Side-chain edits in a nanobody against a bacterial inner membrane protein

The target was a bacterial inner membrane protein, possibly a single domain of it: MFKIAIGGQLNKNEIQDCLIKYGAGKITSDIFTDMDAAMKVKNGSFDYYVGACQSGAGGALAMAYALIGRDKCATIANALAQPSEANISQLIDQGKKAFGFTNDRVENSVKALCTVLLAEK

The starting binder was a 118-residue nanobody: QLQLVESGGGLVQAGGSLRLSCTASGSADLMGWFRQGPGKEREFVASIRESTGKIYYADSVKGRFTISRDNAKNTLYLQMNSLKSEDTAVYYCAAYRYDSGGRLTIHWGKGTRVTVSS

The two are predicted to dock like this:
């Protein structure tokens, strides 16, 4: 059972709905401010941080950068690039804990993330 | 404790229809249906969020199944048309609510069995 802290700036209900759609009853989530979501991951209460913003995806990760650390954060999709399961798998293997994407990529990003998480043992 | 009671399952021929119902003892903004087929893990079927009106379907059921709810009766529905043998499963109602500690939890029904024969 994976626990996802939803932060960022935008689309939090949509992110949660997609986590339910693609999470197979094995992924749960809660909606927080971006600061609280980052703290929940930093303190180990939640496994991963996800968040959306309008552009650049860096806005979704600002508090995650500050509280979790830039080396644990990654943008997985933006207006120029769709998410990739292979890339996300590599990022999780590298110990990334926070994932950002633009608001036009929410469903595809969540789908790809869930596919990777559910393939783990 | 939130109680969810499913009904409407049964045996049906391929191409047929069934309507599942789930009555909840209280309200929940986000409700949905999951199913577990023989030898398979539980999978998402459909969800509906009252506050936004958003509805999602699994790709395998899109165009054949319709989720709806009657909020006055705290009842969730799943209209299943054009049923296929791969739709054979126990169907579970799910509701998402915050507990007294502020944590979002999933409440499950006991399930209703749907068997689709050829």
């Amino acid at each position: 059972m994976f626990k996802i802290a939803i932060g960022g700036q935008l689309n939090k209900n949509e992110i949660q709905d997609c986590l339910i759609k693609y999470g197979a009853g094995k992924i749960t989530s809660d909606i927080f401010t971006d600061m609280d979501a980052a703290m929940k991951v930093k303190n180990g209460s939640f496994d991963y941080y996800v968040g959306a913003c309008q552009s650049g995806a860096g806005g979704a990760l600002a508090m995650a950068y500050a509280l979790i650390g830039r080396d644990k954060c990654a943008t997985i999709a933006n207006a120029l690039a769709q998410p990739s399961e292979a890339n996300i798998s590599q990022l999780i293997d590298q110990g990334k804990k926070a994932f950002g994407f633009t608001n036009d990529r929410v469903e595809n990003s969540v789908k790809a993330l869930c596919t990777v998480l559910l393939a783990e043992k | 404790q939130l109680q969810l009671v499913e009904s409407g399952g049964g045996l049906v021929q391929a191409g047929g229809s069934l309507r599942l119902s789930c009555t909840a003892s209280g309200s929940a903004d986000l409700m949905g249906w999951f199913r577990q087929g023989p030898g398979k893990e539980r999978e998402f079927v459909a969800s509906i969020r009252e506050s936004t009106g958003k509805i999602y379907y699994a790709d395998s059921v899109k165009g054949r199944f319709t989720i709806s709810r009657d909020n006055a009766k705290n009842t969730l529905y799943l209209q299943m048309n054009s049923l296929k043998s791969e739709d054979t499963a126990v169907y579970y109602c799910a509701a998402y609510r915050y507990d007294s500690g502020g944590r979002l939890t999933i409440h499950w029904g006991k399930g209703t069995r749907v068997t689709v024969s050829s």

The site ran along a target helix from Asn13 to Lys21, through a loop at Ala24 to Lys26, and onto a strand around Asp30, with Met1, Lys3 and Phe46 alongside. Residues are numbered sequentially along each chain, not by an antibody scheme. Every structure and binding effect here was predicted by computation, not measured.

1. Carrying p.Arg49Tyr/p.Leu104Ile, the binder was predicted to bind less well than the start, our first running best. Binder Arg49 had lain against target Asn13, hydrogen-bonded to Gln16 and formed a salt bridge with Asp17, while binder Leu104 made a backbone hydrogen bond to target Asp30. The candidate could not be placed reliably, and neither edit could be blamed alone.

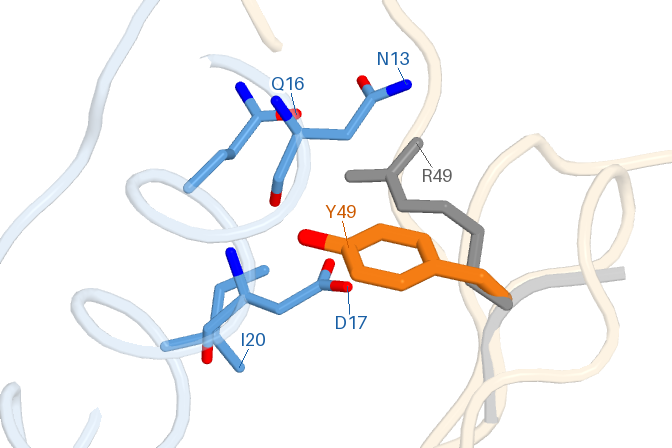
The p.Arg49Tyr edit is laid onto the earlier pose, with the old side chain gray, the new one orange, and target Asn13, Gln16, Asp17 and Ile20 blue. Only one of the repeated predictions is pictured each time, with dashes for its possible hydrogen bonds; only those that persist from model to model count as bonds in the text.

2. The short version for p.Arg49Asn/p.Arg103Asp was worse predicted binding. Binder Arg103 had rested against target Lys3, positive beside positive, so an acid there made electrostatic sense. But asparagine at 49 could not keep the salt bridge to target Asp17. No dependable pose emerged, and the two effects stayed entangled.

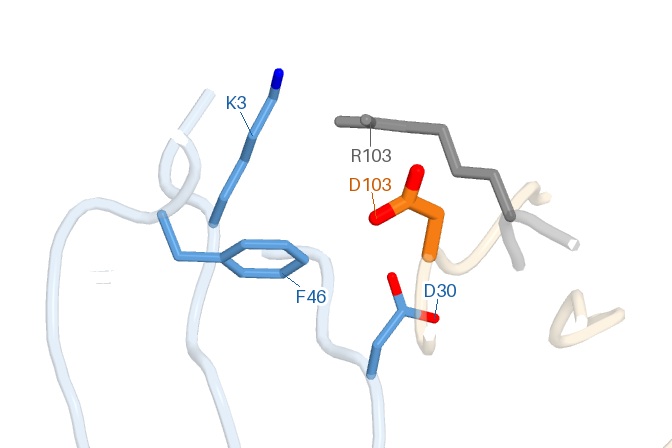
The p.Arg103Asp edit is overlaid on the earlier pose near target Lys3, Asp30 and Phe46.

3. In the calculations, p.Tyr56Phe appeared to compromise binding. Binder Tyr56 had leaned on Asp17, Cys18 and Lys21 of the target helix. Only a hydroxyl was removed, suggesting that this charged surface suited a polar ring tip, although the candidate's placement was too uncertain to confirm it.

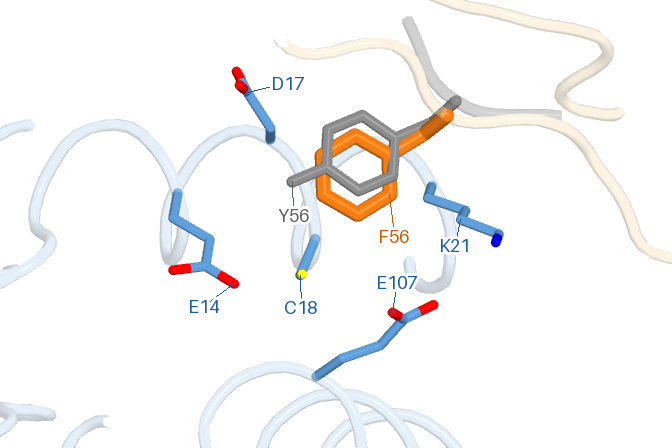
The p.Tyr56Phe edit is shown with target Asp17, Cys18 and Lys21.

4. Next assessed was p.Tyr96Arg, and its computed binding was weaker than that of the running best. Binder Tyr96 had covered target Ile20. A flexible, charged side chain was plausibly a poor partner for that hydrophobic residue, and the candidate found no clear pose.

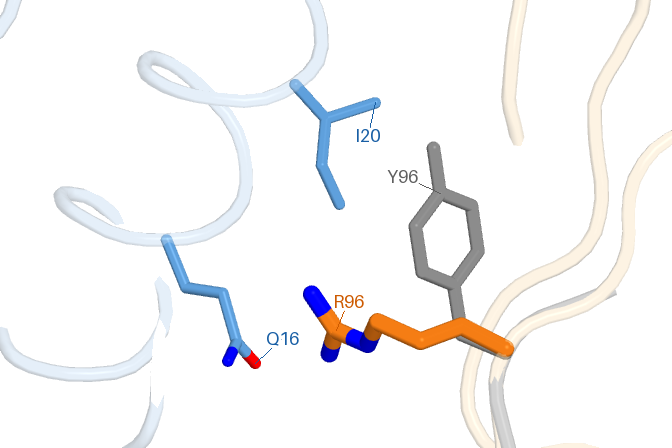
The p.Tyr96Arg edit is laid onto the earlier pose beside target Gln16 and Ile20.

5. For p.Leu30Ala, the predicted call was improved binding. Binder Leu30 had packed against target Ile20, which alanine only grazed. Elsewhere, binder Arg49 settled against target Asp17, binder Tyr98 gained a hydrogen bond to target Gln16, and binder Ile106 reached target Gly25. Perhaps removing an awkward leucine let the neighbors seat better. This candidate became the running best.

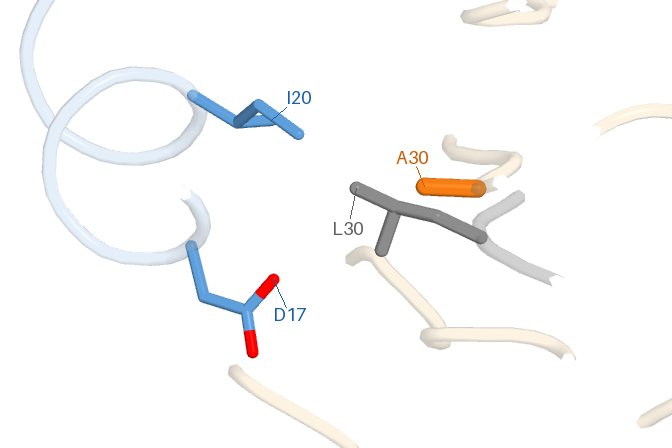
The p.Leu30Ala edit is shown with target Asp17 and Ile20.

6. The edit p.Tyr96Ile seemed to diminish predicted affinity sharply. The ring had lain on target Ile20, and with isoleucine no trustworthy complex formed. Hydrophobic character alone was apparently not enough at binder position 96.

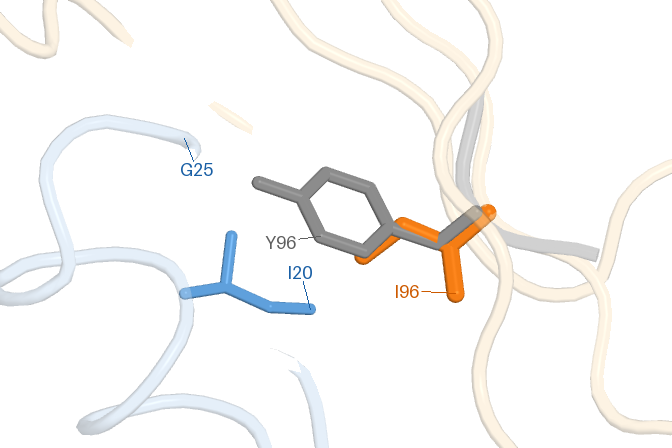
The p.Tyr96Ile edit is overlaid on the earlier pose near target Ile20 and Gly25.

7. Carrying p.Ile106Ser, the binder was greatly impaired in modelled binding. Binder Ile106 had touched target Met1, Gly25 and Thr28. Serine may have been too small to span that patch, but its own contacts could not be established.

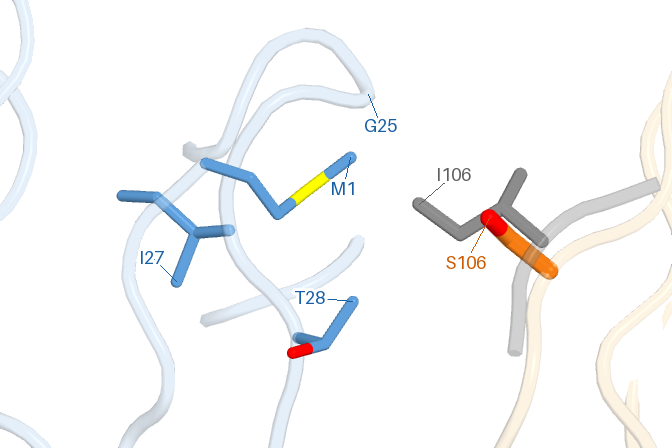
The p.Ile106Ser edit appears among target Met1, Gly25, Ile27 and Thr28.

8. In short, p.Tyr96Leu/p.Arg103Lys was expected to bind far worse. Binder Tyr96 had contacted target Ile20, and binder Arg103 had rested on target Phe46, near Lys3. The edits removed a ring while leaving the like charges in place. With no reliable pose, their shares of the loss remained unknown.

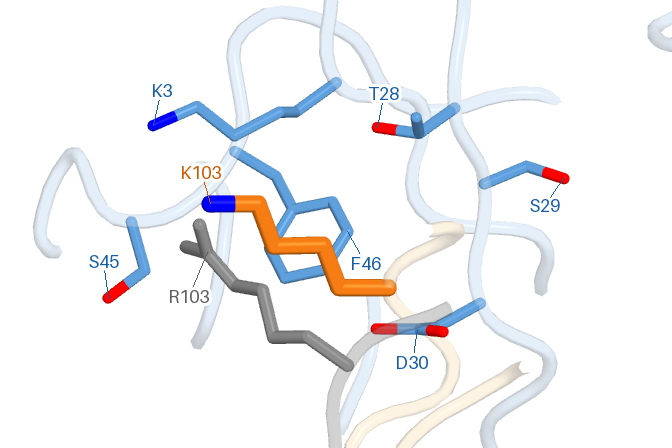
The p.Arg103Lys edit is laid onto the earlier pose near target Lys3, Asp30 and Phe46.

9. By computation, p.Ala30Ile appeared to boost binding greatly. Where alanine had only brushed target Ile20, isoleucine packed against it, and binder Arg49 gained a hydrogen bond to the backbone of target Asn13. Binder Arg103 and Ile106 let go of target Phe46 and Gly25, respectively. Since leucine is the same size yet had ranked below alanine, the advantage probably came from shape, with isoleucine branching closer to the backbone. Ile30 was carried forward in the new running best.

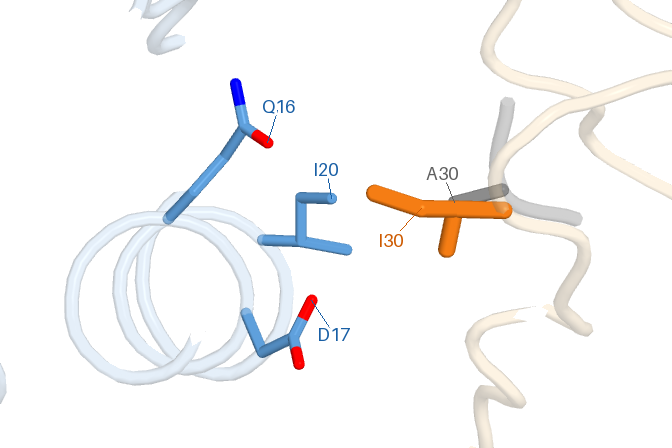
The p.Ala30Ile edit is shown with target Gln16, Asp17 and Ile20.

10. The candidate assessed here was p.Arg49Tyr, and its predicted binding was far weaker than that of the running best. Binder Arg49 had hydrogen-bonded to target Asn13 and Gln16 while pairing with Asp17. A rigid, neutral tyrosine presumably could not replace a charged group that donates several hydrogen bonds, and no convincing pose resulted.

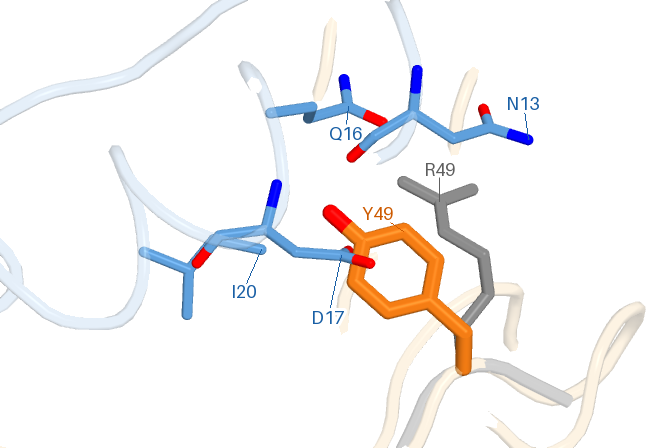
The p.Arg49Tyr edit is overlaid on the earlier pose with target Asn13, Gln16 and Asp17.

11. For p.Tyr56Arg, the computed call was weakened binding. Binder Tyr56 had lain against target Asp17 and Lys21. Arginine kept the first contact, lost the second and formed a salt bridge with target Glu107. Two hydrogen bonds also disappeared, from binder Arg49 to the target Asn13 backbone and from binder Tyr98 to target Gln16. The new charge pair apparently did not repay those losses.

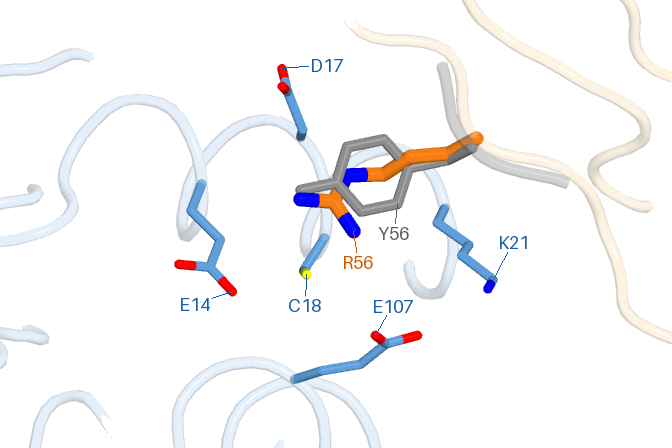
The p.Tyr56Arg edit is shown with target Asp17, Lys21 and Glu107.

12. The pair p.Arg49Ile/p.Leu104Phe seemed to cut modelled affinity severely. Isoleucine had no polar group for the bonds that binder Arg49 made to the target helix. Binder Leu104 had touched target Gln16 and made a backbone hydrogen bond to Asp30. The complex was left uncertain, so phenylalanine could not be judged separately.

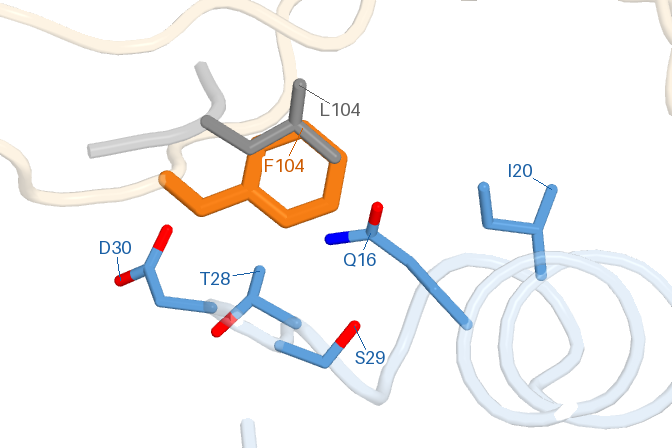
The p.Leu104Phe edit appears beside target Gln16, Ile20 and Asp30.

13. With p.Arg49Thr/p.Gly102His, the binder was predicted to be badly impaired. Threonine lacked the reach and charge with which arginine had engaged target Asn13, Gln16 and Asp17. Histidine added bulk where binder Gly102 had skimmed target Asp30. Either could have contributed, and no firm placement was found.

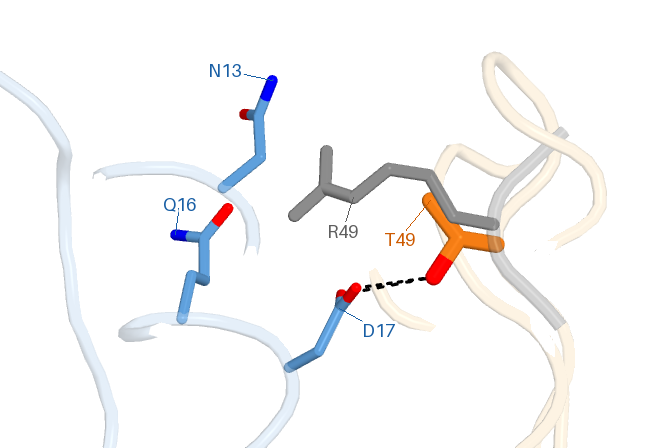
The p.Arg49Thr edit is shown with target Asn13, Gln16 and Asp17.

14. The short version for p.Arg49Asn/p.Tyr98His was much worse expected binding. Binder Asn49 still touched target Asp17 and hydrogen-bonded to it, but the salt bridge and the bonds to Asn13 and Gln16 were gone. Binder His98 lost the tyrosine's bond to target Gln16 and scarcely reached Asp30, while binder Leu104 also left Gln16. Together, the edits seemed to strip that glutamine of its partners.

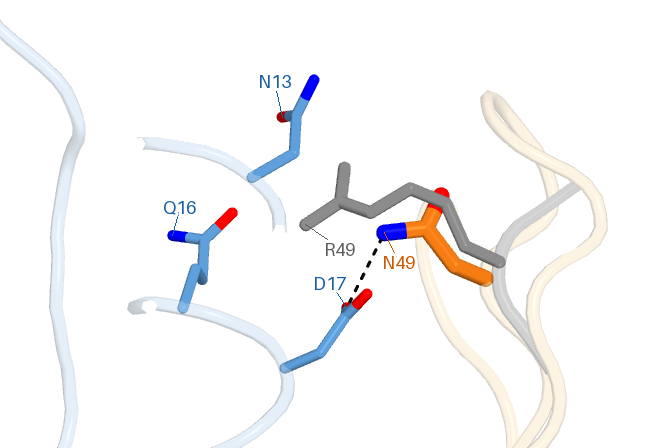
The p.Arg49Asn edit is shown with target Asn13, Gln16 and Asp17.

15. In the models, p.Ile30Phe appeared to compromise binding heavily. The ring kept the contact with target Ile20 and added one with Gln16. Binder Ile106 regained target Gly25, but binder Leu104 lost target Gln16. The larger side chain may have crowded this spot, a reminder that touching more need not mean fitting better.

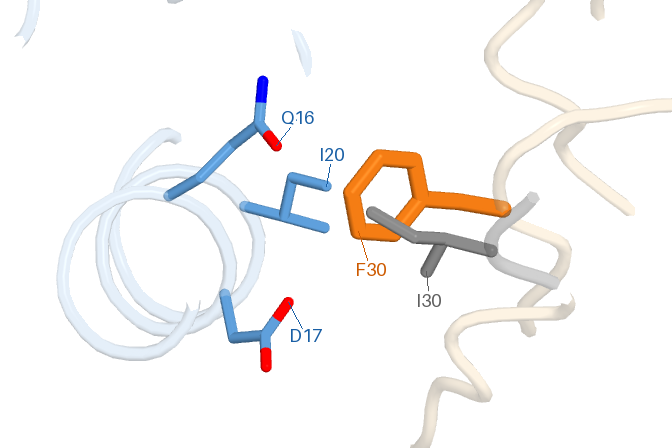
The p.Ile30Phe edit appears beside target Gln16, Asp17 and Ile20.

16. When p.Tyr96Ala was assessed, its computed binding was far weaker than that of the running best. Tyrosine had rested on target Ile20, whereas alanine made no lasting contact with the target. Lost cover over that hydrophobic side chain was the simplest explanation.

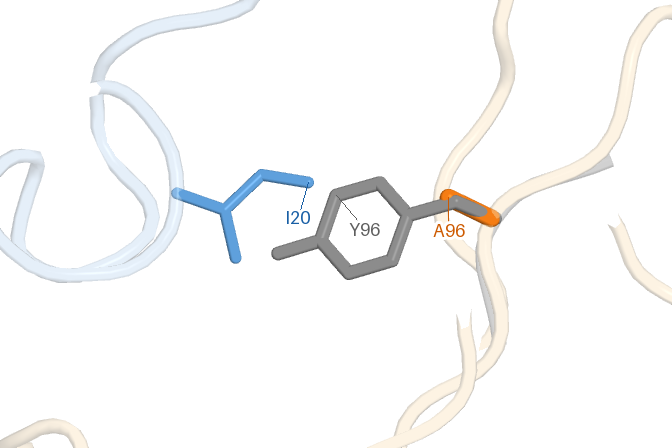
The p.Tyr96Ala edit is shown with target Ile20.

17. For p.Ile30Leu/p.Tyr96Trp, the predicted call was greatly weakened binding. Both original binder residues had met target Ile20, and the candidate had no credible pose. Leucine at 30 had already ranked well below isoleucine, so the effect of tryptophan remained open.

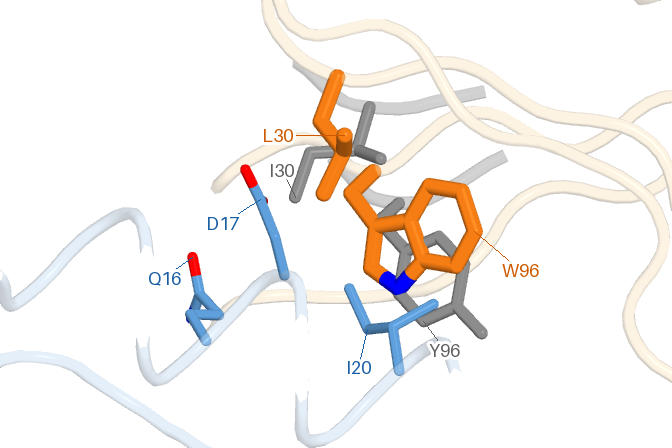
The p.Ile30Leu/p.Tyr96Trp edits are shown with target Gln16, Asp17 and Ile20.

18. Alone, p.Arg49Thr seemed to lower predicted affinity steeply. The arginine's network with target Asn13, Gln16 and Asp17 gave way to an unresolved complex. Threonine, presumably too short and lacking a charge, was thus enough for a large loss without the histidine of candidate 13.

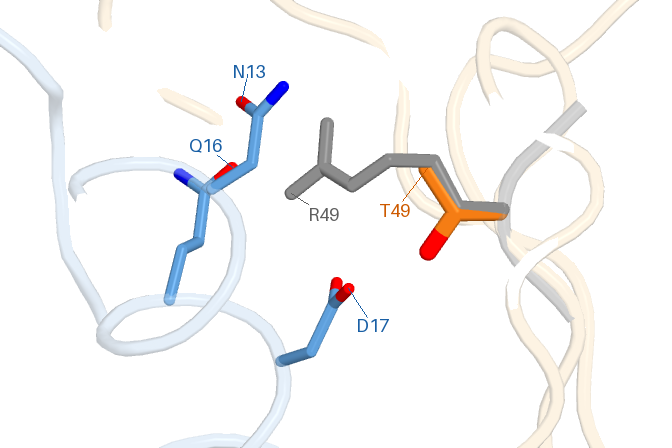
The p.Arg49Thr edit is laid onto the earlier pose with target Asn13, Gln16 and Asp17.

19. Carrying p.Glu50Tyr/p.Ile106Gln, the binder was improved in predicted binding over the running best. Binder position 50 had no stable target contact before or after. Binder Ile106 had packed against target Thr28, whereas glutamine only brushed Met1 and Gly25. These contacts did not explain the gain, and neither edit was tested alone. Both were kept.

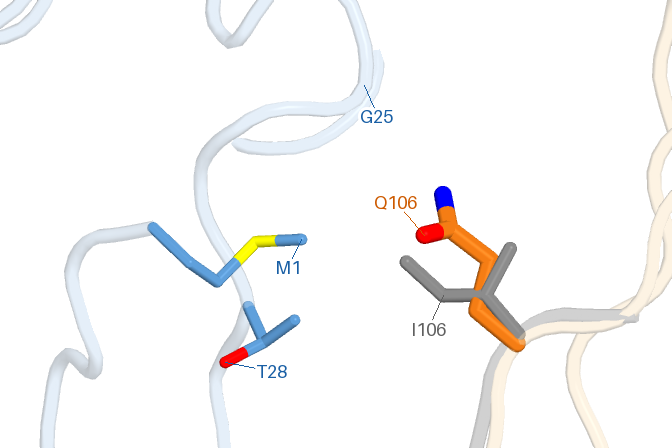
The p.Ile106Gln edit is shown with target Met1, Gly25 and Thr28.

The best design overall carried p.Leu30Ile/p.Glu50Tyr/p.Ile106Gln, had a confidently modelled interface, and was predicted to bind far better than the start: QLQLVESGGGLVQAGGSLRLSCTASGSADIMGWFRQGPGKEREFVASIRYSTGKIYYADSVKGRFTISRDNAKNTLYLQMNSLKSEDTAVYYCAAYRYDSGGRLTQHWGKGTRVTVSS

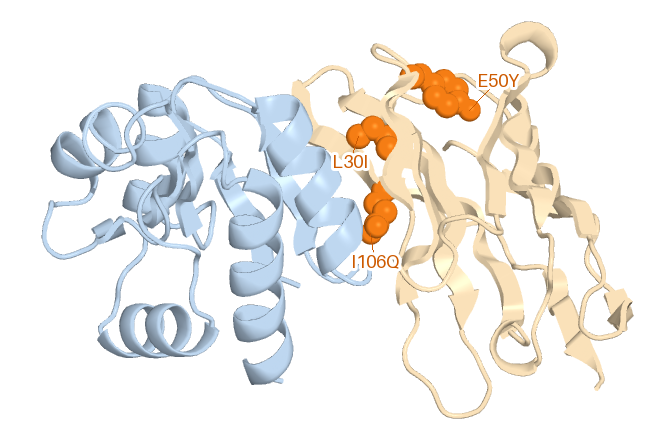
The final complex is shown with the target pale blue, the binder pale orange, and side chains that differ from the start as orange spheres.

So what did this target want? The predictions favored a binder that met both the hydrophobic and the polar parts of its helix. Around target Ile20, they favored isoleucine at binder position 30 over alanine, leucine or phenylalanine, and tyrosine at 96 over arginine, isoleucine or alanine. Facing target Asn13, Gln16 and Asp17, they favored the long, positive Arg49, and every candidate that replaced it fell behind. Against target Asp17 and Lys21, they favored Tyr56 with its hydroxyl intact.

Binder Tyr98 and Leu104 added modelled hydrogen bonds to target Gln16 and Asp30, respectively, though neither was edited alone. At binder position 106, serine was disfavored, while glutamine was favored in combination with Tyr50. Above all, the predictions argued against giving up Arg49, removing the ring at 96, or putting an aromatic bulk at 30 where a compact, branched side chain did best.